The binding site on NikO, a bacterial nickel import ATP-binding protein, posed a problem of mixed chemistry. Aromatic and aliphatic side chains lay among charged and polar groups, so a binder had to cover nonpolar surface while leaving the polar groups either solvated or paired.

Target sequence: MIKVDNLAYQYETQCVLDKLSFEVKAGEKVVLLGNNGSGKSTLLRILAGLYFGEGNYFYKDQLITKKSVGKTFRKEIGILFQNPETMMFNPTVYDEIAFGLREFDVENVDERVHAIAEKFHLTHHLQSSPLKLSGGEKQKVMLCAILVLEPQFLLLDEPTANMDPKTTGWFVDLLSEMNITTLISTHNISLAYELGDRALVLNDKHQLIYNGEIEALMKDKKILIEGNLLHLHAHKHKDFQHSHYHMHHF

Starting minibinder sequence: MTEAERREARKAALIARMIALFRQKRGAENFLDIYYDFLRLLDMIYAAETQGQLDEVERQLEELER

The two are predicted to dock like this:
Amino acid sequence: MIKVDNLAYQYETQCVLDKLSFEVKAGEKVVLLGNNGSGKSTLLRILAGLYFGEGNYFYKDQLITKKSVGKTFRKEIGILFQNPETMMFNPTVYDEIAFGLREFDVENVDERVHAIAEKFHLTHHLQSSPLKLSGGEKQKVMLCAILVLEPQFLLLDEPTANMDPKTTGWFVDLLSEMNITTLISTHNISLAYELGDRALVLNDKHQLIYNGEIEALMKDKKILIEGNLLHLHAHKHKDFQHSHYHMHHF
Amino acid sequence: MTEAERREARKAALIARMIALFRQKRGAENFLDIYYDFLRLLDMIYAAETQGQLDEVERQLEELER
Repeated sequence: MIKVDNLAYQYETQCVLDKLSFEVKAGEKVVLLGNNGSGKSTLLRILAGLYFGEGNYFYKDQLITKKSVGKTFRKEIGILFQNPETMMFNPTVYDEIAFGLREFDVENVDERVHAIAEKFHLTHHLQSSPLKLSGGEKQKVMLCAILVLEPQFLLLDEPTANMDPKTTGWFVDLLSEMNITTLISTHNISLAYELGDRALVLNDKHQLIYNGEIEALMKDKKILIEGNLLHLHAHKHKDFQHSHYHMHHF
Repeated sequence: MTEAERREARKAALIARMIALFRQKRGAENFLDIYYDFLRLLDMIYAAETQGQLDEVERQLEELER
């Protein structure tokens, strides 16, 4: 599905990604792990064709550049941003979901919008402003807007960050039912098993430090600490000093 | 007003201009290209920590408004 070779990105003088190389095969669900600020969001945006870095990015064996990115690529790639309100431009939930269908000239817009809104329990919100919804409802609306186009590669930026436990469970189940190639970012290691089978880990130096199975990652404390997915702290009480490890939680 | 408060006020103003431009350009033949430029500029606005970064956003927004 995709191959990335020595991908680098700088914003002004700051390194954001430092020569990443990896691939994602068709049908894989891959979890992108790392601390906030490690470059996860920037990597997803490059893969979506919003930013263009140094090195090579291939989608279905086609080199993706600012010049080569086109309508087919944009229709096949879906990206869900962490803060959905930043990407909501339309006056109603209906219009937000219908936007891509209209822009790509897809038939039966009304039927498709109602079908996915019903599946996501959003039918009663269709004429409402998206900005008046809860954070979790906003993310559901944006996910509807992406999925209604039936994308081939799904990029999810911290998709559970604003979800309560019930909504997180629903979302995990939804992903497990879909056969869409997916790259999902999170800083929450506890969810990694639920979200995919492989992991990519970025450190605070913007480097890819792990590419492999999630089960093997969970046994590698050095990688987990370097990726800021496990932390050590010292705790002092009157007559005692001790230290312990915490898993990074939601 | 603090510098941080000035930045946030400027961000809000730039976002409002972008939304107005988005609605104005809806239906244009090249709208998908404009839409992706909007997404990129919105990311830059939310990530901006300096007025110089917002100056660059405004410069690019002015090009799109033309």

The starting binder had 66 residues and three helices. Each design was made from the best one so far, termed the baseline, and compared with it. None of these binders was made or assayed, and all structures and outcomes were computed.

## Design 1: Y35L

The replacement Y35L, in helix 2, gave a predicted loss. Binder Tyr35 had rested against target Phe89 and Phe99, whereas the leucine variant could not be placed reliably on the target. Leucine is nonpolar but shorter, and it probably could not span these rings as the flat aromatic side chain had.

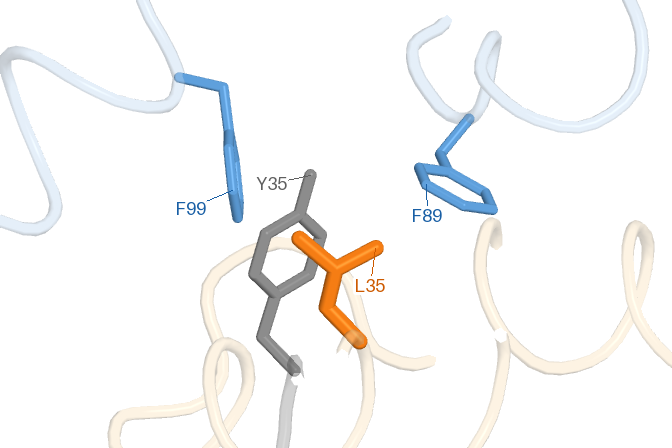
Y35L beside target Phe89 and Phe99, with the old side chain in gray, the new one in orange and target residues in blue. Only one of the repeated predictions is pictured each time, with dashes for its possible hydrogen bonds; the text goes by what most predictions agree on, which may be fewer bonds.

## Design 2: F31Y

With F31Y in helix 2, predicted performance was essentially unchanged. Tyrosine lay against target Phe99 and Glu103 just as phenylalanine had, while binder Leu42 shifted from target Met87 to Thr86. The shared ring appeared sufficient here, and Phe31 was retained.

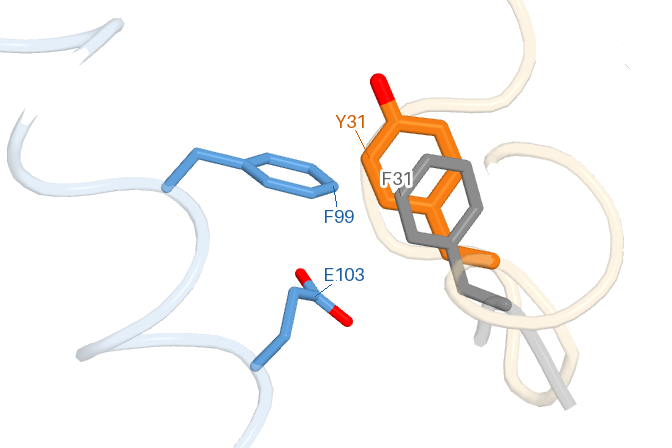
F31Y with target Phe99 and Glu103.

## Design 3: F22T and L39V

Combining F22T in helix 1 with L39V in helix 2 underperformed in silico. Binder Phe22 had contacted target Phe89 and Phe99, and binder Leu39 had reached target Leu50, Met87 and Phe89. No dependable binding geometry emerged with the smaller, β-branched residues. Either could have left nonpolar surface uncovered.

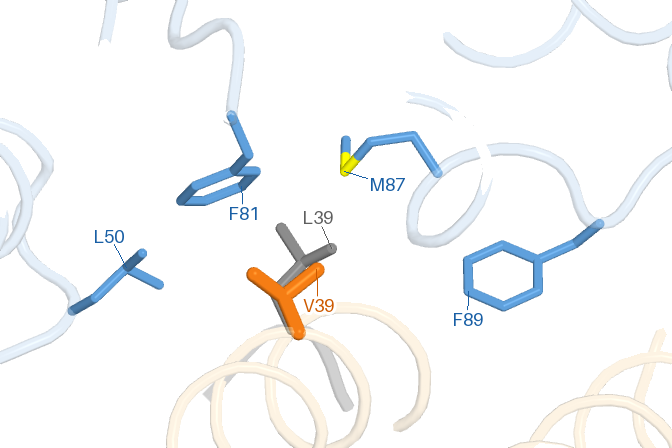
L39V among target Leu50, Phe81, Met87 and Phe89.

## Design 4: R40L and Q53L

R40L in helix 2 and Q53L in helix 3 together produced a predicted loss. In the baseline, binder Arg40 lay against target Tyr51 and binder Gln53 against target Glu12. The variant's placement was uncertain. Leucine may have lacked the reach or polarity suited to these neighbors, although neither replacement was examined alone.

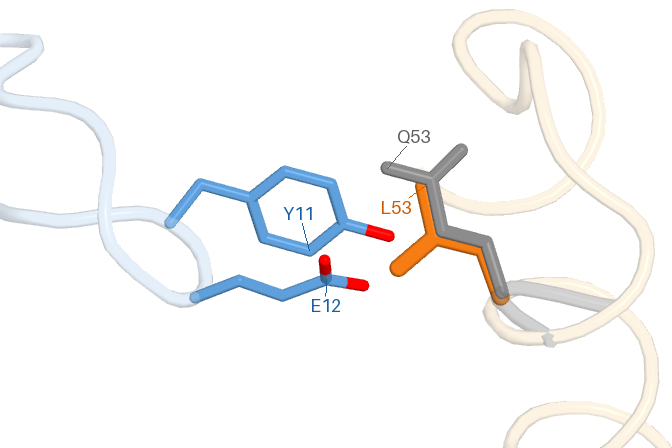
Q53L near target Tyr11 and Glu12, with the variant superimposed on the baseline pose.

## Design 5: Y36E and Y46N

The helix 2 pair Y36E and Y46N also underperformed in silico. Binder Tyr36 had met target Leu50 and Arg74, and binder Tyr46 had met target Thr86. Glutamate could in principle pair with arginine, but no convincing complex was obtained, possibly because too much aromatic surface had been removed.

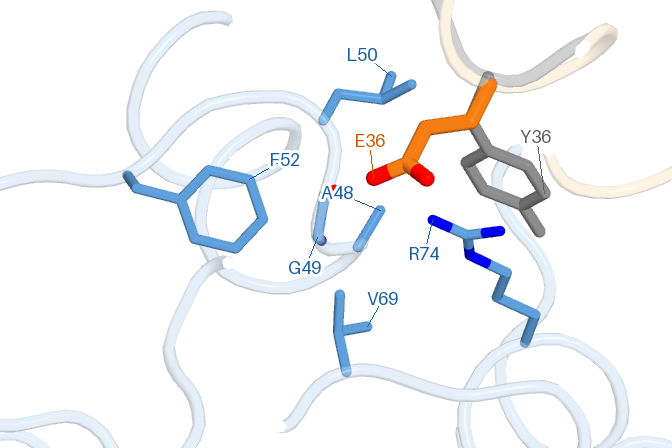
Y36E overlaid on the baseline pose, near target Leu50, Phe52, Val69 and Arg74.

## Design 6: F22P and Y35R

For F22P in helix 1 with Y35R in helix 2, the result was a predicted loss. Both original rings had pressed against target Phe89 and Phe99, and the variant had no well-defined bound position. Proline tends to disrupt helices and arginine would bring charge to a nonpolar patch, so either was a plausible cause.

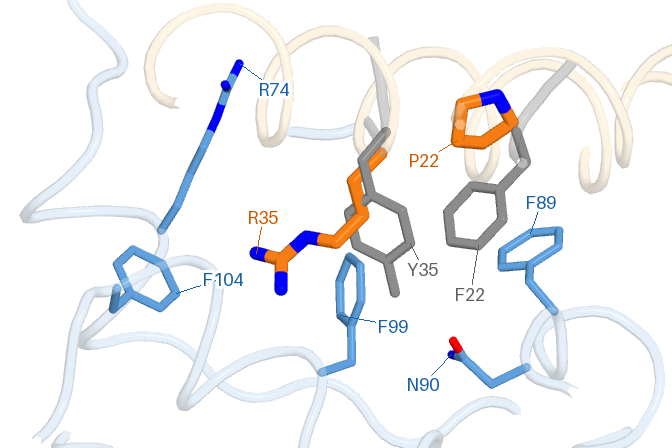
F22P and Y35R superimposed on the baseline pose, with target Arg74, Phe89, Asn90, Phe99 and Phe104.

## Design 7: L32Y and L39I

A design carrying L32Y and L39I, both in helix 2, underperformed the baseline in silico. Binder Leu32 had touched target Lys71 and Phe104, while binder Leu39 sat among target Leu50, Met87 and Phe89. The new complex was too uncertain to interpret. Added bulk at position 32 or altered branching at position 39 may have spoiled the fit.

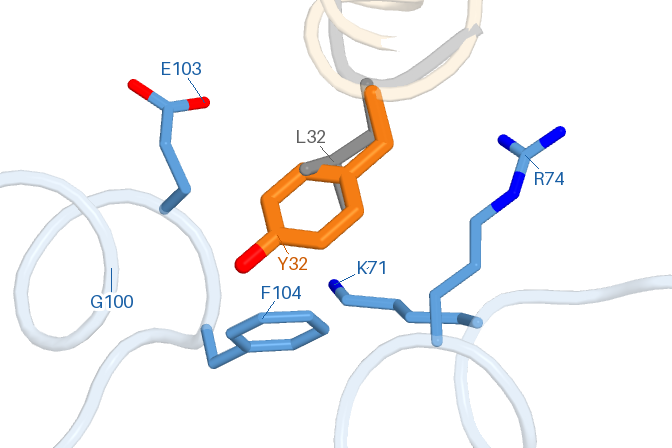
L32Y overlaid on the baseline pose, near target Lys71, Arg74, Glu103 and Phe104.

## Design 8: L39Y

On its own, L39Y in helix 2 led to a predicted loss. Leucine's contacts with target Leu50, Met87 and Phe89 gave way to an unresolved binding mode. Tyrosine was probably too large or too polar for this recess. Together with the paired designs containing valine and isoleucine, this was consistent with a preference for leucine's shape.

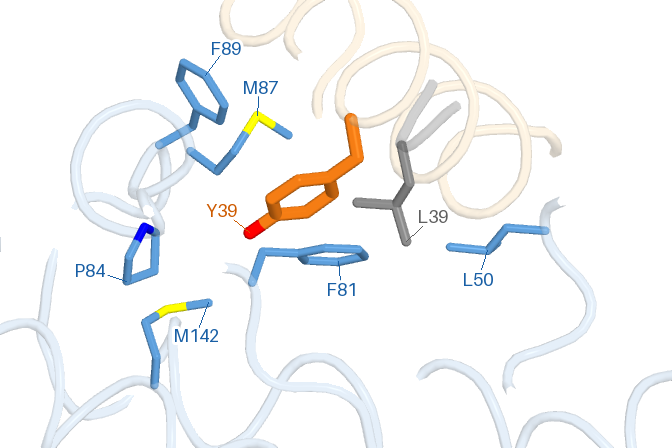
L39Y among target Leu50, Phe81, Pro84, Met87, Phe89 and Met142.

## Design 9: I19Y and L42M

I19Y in helix 1 and L42M in helix 2 yielded a predicted gain, and this design became the baseline. Binder Ile19 had only grazed target Phe89, whereas tyrosine lay against it and hydrogen-bonded to the backbone of target Met88. At binder position 42, methionine kept the contact with target Phe89 and exchanged Met87 for Thr86. Binder Tyr36 also gained a hydrogen bond to the target Arg74 backbone. This comparison alone could not apportion the benefit.

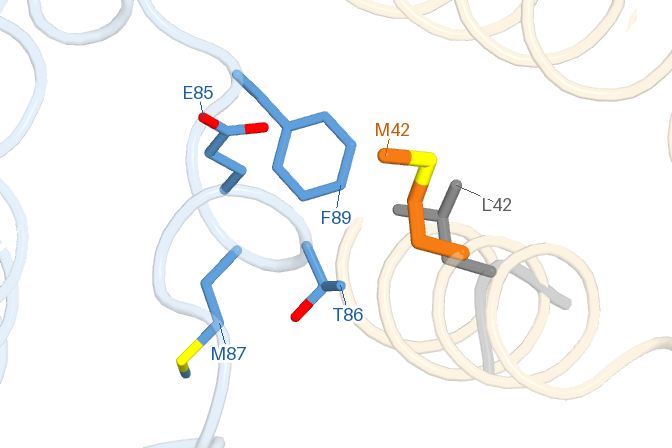
L42M with target Glu85, Thr86, Met87 and Phe89.

## Design 10: Y46H

Y46H, in helix 2, was neutral in silico and was not carried forward. Histidine contacted target Thr86 as tyrosine had, suggesting that a smaller polar ring could serve equally well here.

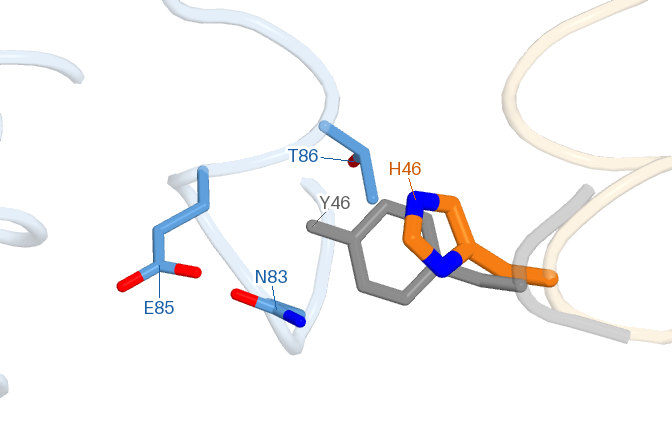
Y46H beside target Asn83, Glu85 and Thr86.

## Design 11: Y35M

Introducing Y35M into helix 2 brought a predicted loss. Methionine still reached target Phe99 but lost tyrosine's contact with target Phe89. Since leucine had also fallen short, hydrophobicity alone seemed insufficient at this position, where a broad ring could bridge both phenylalanines.

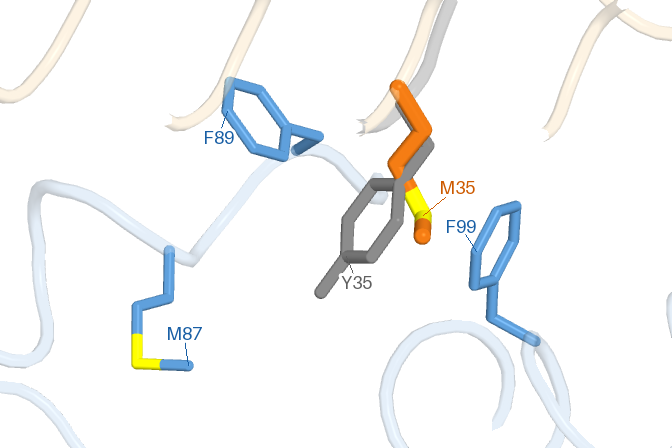
Y35M with target Met87, Phe89 and Phe99.

## Design 12: Y19I

The helix 1 reversion Y19I outperformed the baseline in silico and was adopted. Isoleucine gave up the hydrogen bond to the target Met88 backbone and only brushed Met88 and Phe89, so its own contacts did not explain the result. Helix 1 may have settled more favorably, since binder Phe22 now reached target Asn90, and binder Arg23 touched target Pro91 and hydrogen-bonded to the Phe89 backbone. Binder Leu39, however, lost contact with target Phe89.

This design differed from the start only by L42M, which isolated the flexible methionine as a source of predicted gain.

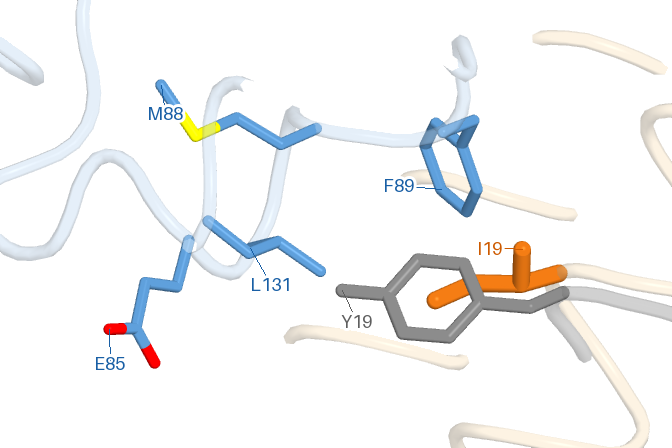
Y19I near target Glu85, Met88, Phe89 and Leu131.

## Design 13: I15R and I45R

Pairing I15R in helix 1 with I45R in helix 2 gave a predicted gain, and both were carried forward. Neither isoleucine had engaged the target consistently. Binder Arg15 hydrogen-bonded to the backbone of target Glu85 and Met88 and lay against target Leu131, whereas binder Arg45 only skimmed target Thr86.

Binder Tyr46 gained contact with target Asn83, while the recent contacts of binder Arg23 disappeared, as did a hydrogen bond from the binder Gly27 backbone to target Glu103. Arginine is well suited to donating hydrogen bonds to exposed carbonyls, but the two replacements were not separated here.

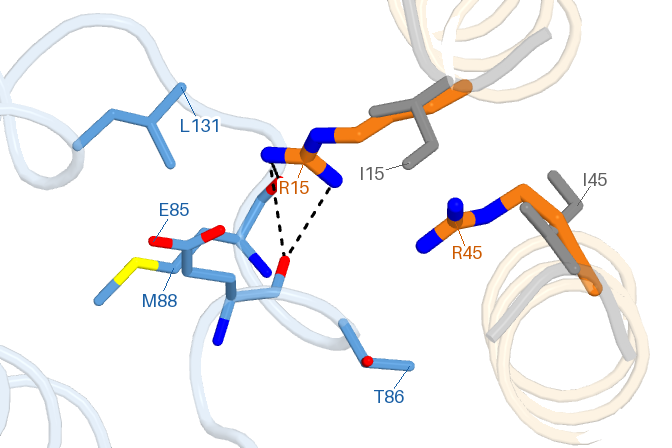
I15R and I45R with target Glu85, Thr86, Met88 and Leu131.

## Design 14: F22Y and F38L

The design with F22Y in helix 1 and F38L in helix 2 outperformed the baseline in silico and replaced it. Binder Tyr22 preserved the contacts with target Phe89, Asn90 and Phe99 and added a hydrogen bond to Asn90. Binder Leu38 met target Phe89 as phenylalanine had, and binder Tyr36 lost its bond to the target Arg74 backbone. Either the new hydroxyl or an easier fit around Phe89 could have been responsible.

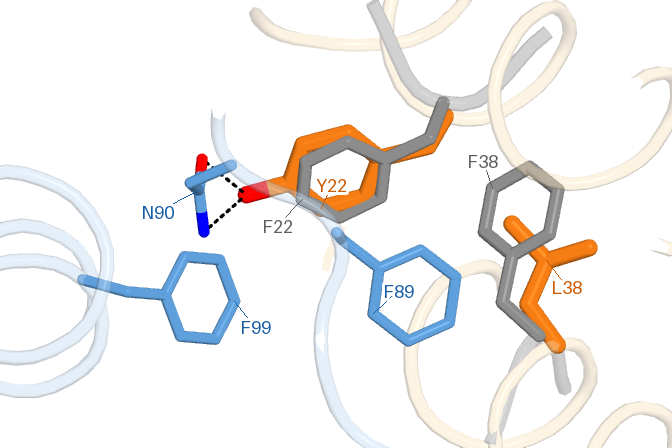
F22Y and F38L beside target Phe89, Asn90 and Phe99.

## Design 15: D43T and Y46L

D43T and Y46L, both in helix 2, caused a large predicted loss. Binder Asp43 had formed a salt bridge with target Arg45, hydrogen-bonded to target Tyr51 and touched target Phe81, while binder Tyr46 had rested on target Asn83. The variant found no reliable placement. Neutral threonine cannot form the salt bridge, which may have mattered, but removal of the ring at position 46 could also have contributed.

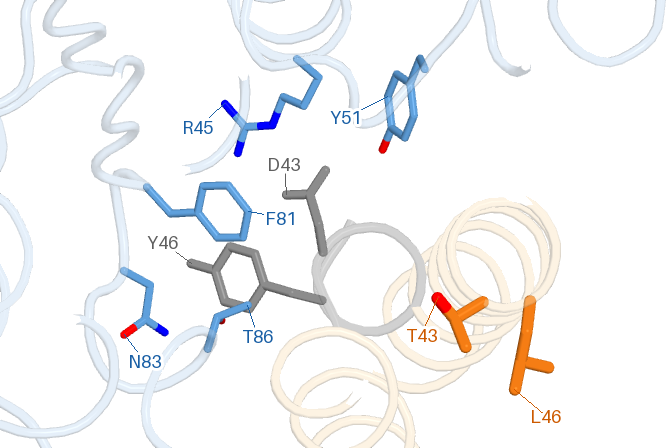
D43T and Y46L superimposed on the baseline pose, with target Arg45, Tyr51, Phe81, Asn83 and Thr86.

## Design 16: L21A and Y22F

The helix 1 replacements L21A and Y22F left the prediction about level, and the baseline was kept. Binder position 21 made no persistent target contact with either side chain. Binder Phe22 retained the packing of tyrosine without its hydrogen bond to target Asn90, which bonded to binder Arg26 instead. The hydroxyl therefore appeared dispensable, perhaps because of this compensation.

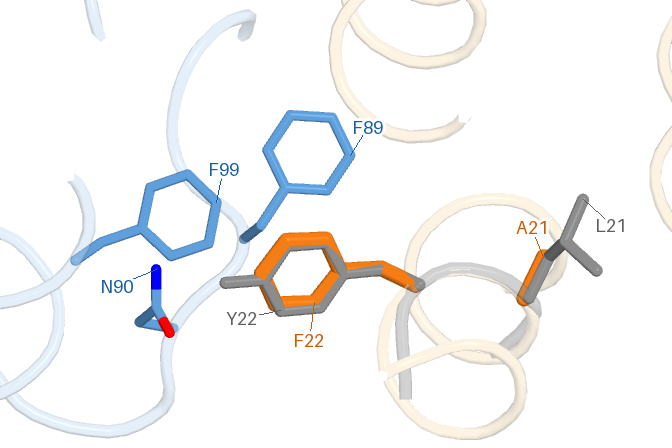
L21A and Y22F with target Phe89, Asn90 and Phe99.

## Design 17: R15L

R15L in helix 1 underperformed in silico. The hydrogen bonds to the backbone of target Glu85 and Met88 vanished, and leucine made no lasting contact in their place. Binder Tyr46 gained a hydrogen bond to target Asn83 and a contact with Thr86, apparently without making up the difference. This single replacement supported a contribution from the long, hydrogen-bonding side chain of binder Arg15.

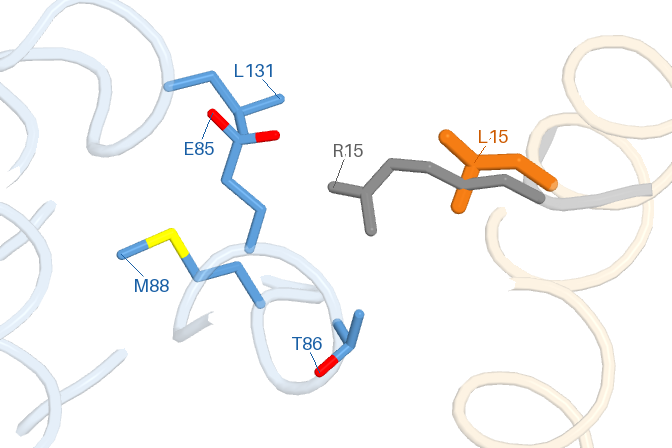
R15L near target Glu85, Thr86, Met88 and Leu131.

## Design 18: Y36F and Q53I

With Y36F in helix 2 and Q53I in helix 3, the predicted loss was large. Binder Tyr36 had contacted target Arg74 and binder Gln53 had contacted target Tyr11, but neither new residue engaged the target steadily. The binder shifted, separating its Leu32 from target Lys71 and its Leu39 from target Leu50. One or both of the original polar groups may have helped to set its orientation.

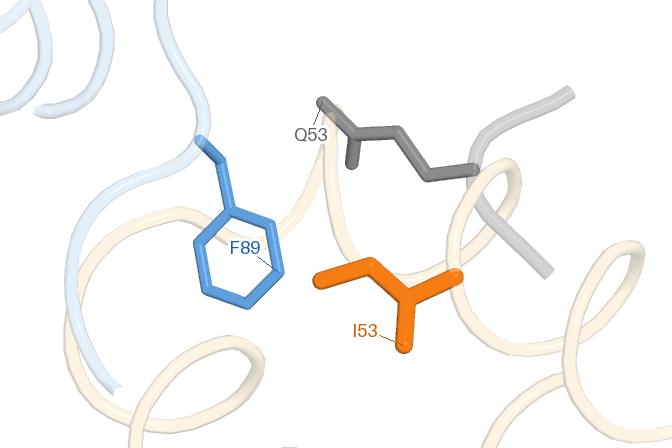
Q53I with target Phe89, the earlier binder being superimposed on the new pose.

## The resulting interface

Design 14 was the best overall and far outperformed the starting binder in silico. It carried I15R, F22Y, F38L, L42M and I45R, and its interface was predicted with confidence.

Final sequence: MTEAERREARKAALRARMIALYRQKRGAENFLDIYYDLLRLMDMRYAAETQGQLDEVERQLEELER

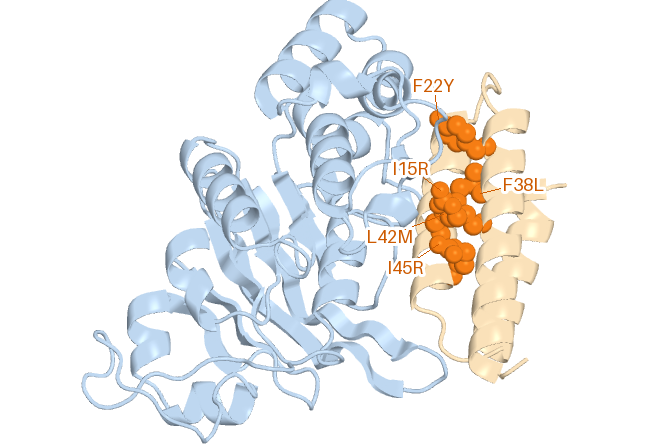
The whole final complex, with the target in pale blue, the binder in pale orange and side chains that differ from the start as orange spheres.

The predictions favored a nonpolar center built around target Phe89 and Phe99. Binder Tyr35 bridged these rings, and positions 22 and 31 accepted either phenylalanine or tyrosine. Binder Ile19, Leu38 and Met42 completed the cover of target Phe89, with isoleucine preferred to tyrosine at 19 and methionine to leucine at 42. Nearby, binder Leu39 fitted among target Leu50, Phe81 and Met87, and binder Leu32 met target Lys71 and Phe104.

Around this center, the predictions favored matched polar groups, notably binder Arg15 at the backbone of target Glu85 and Met88. The best design also kept binder Asp43 at target Arg45 and Tyr51, with binder Tyr36, Arg40 and Gln53 against target Arg74, Tyr51 and Tyr11, respectively, although the evidence for these residues came only from paired replacements. Binder position 46 accepted tyrosine or histidine.

The predictions disfavored leucine or methionine at binder position 35, tyrosine at 39 and leucine at 15. They also weighed against combinations that removed the central rings or put a β-branched residue at 39. The largest predicted losses accompanied D43T with Y46L and Y36F with Q53I, both of which made the rim of the interface less polar.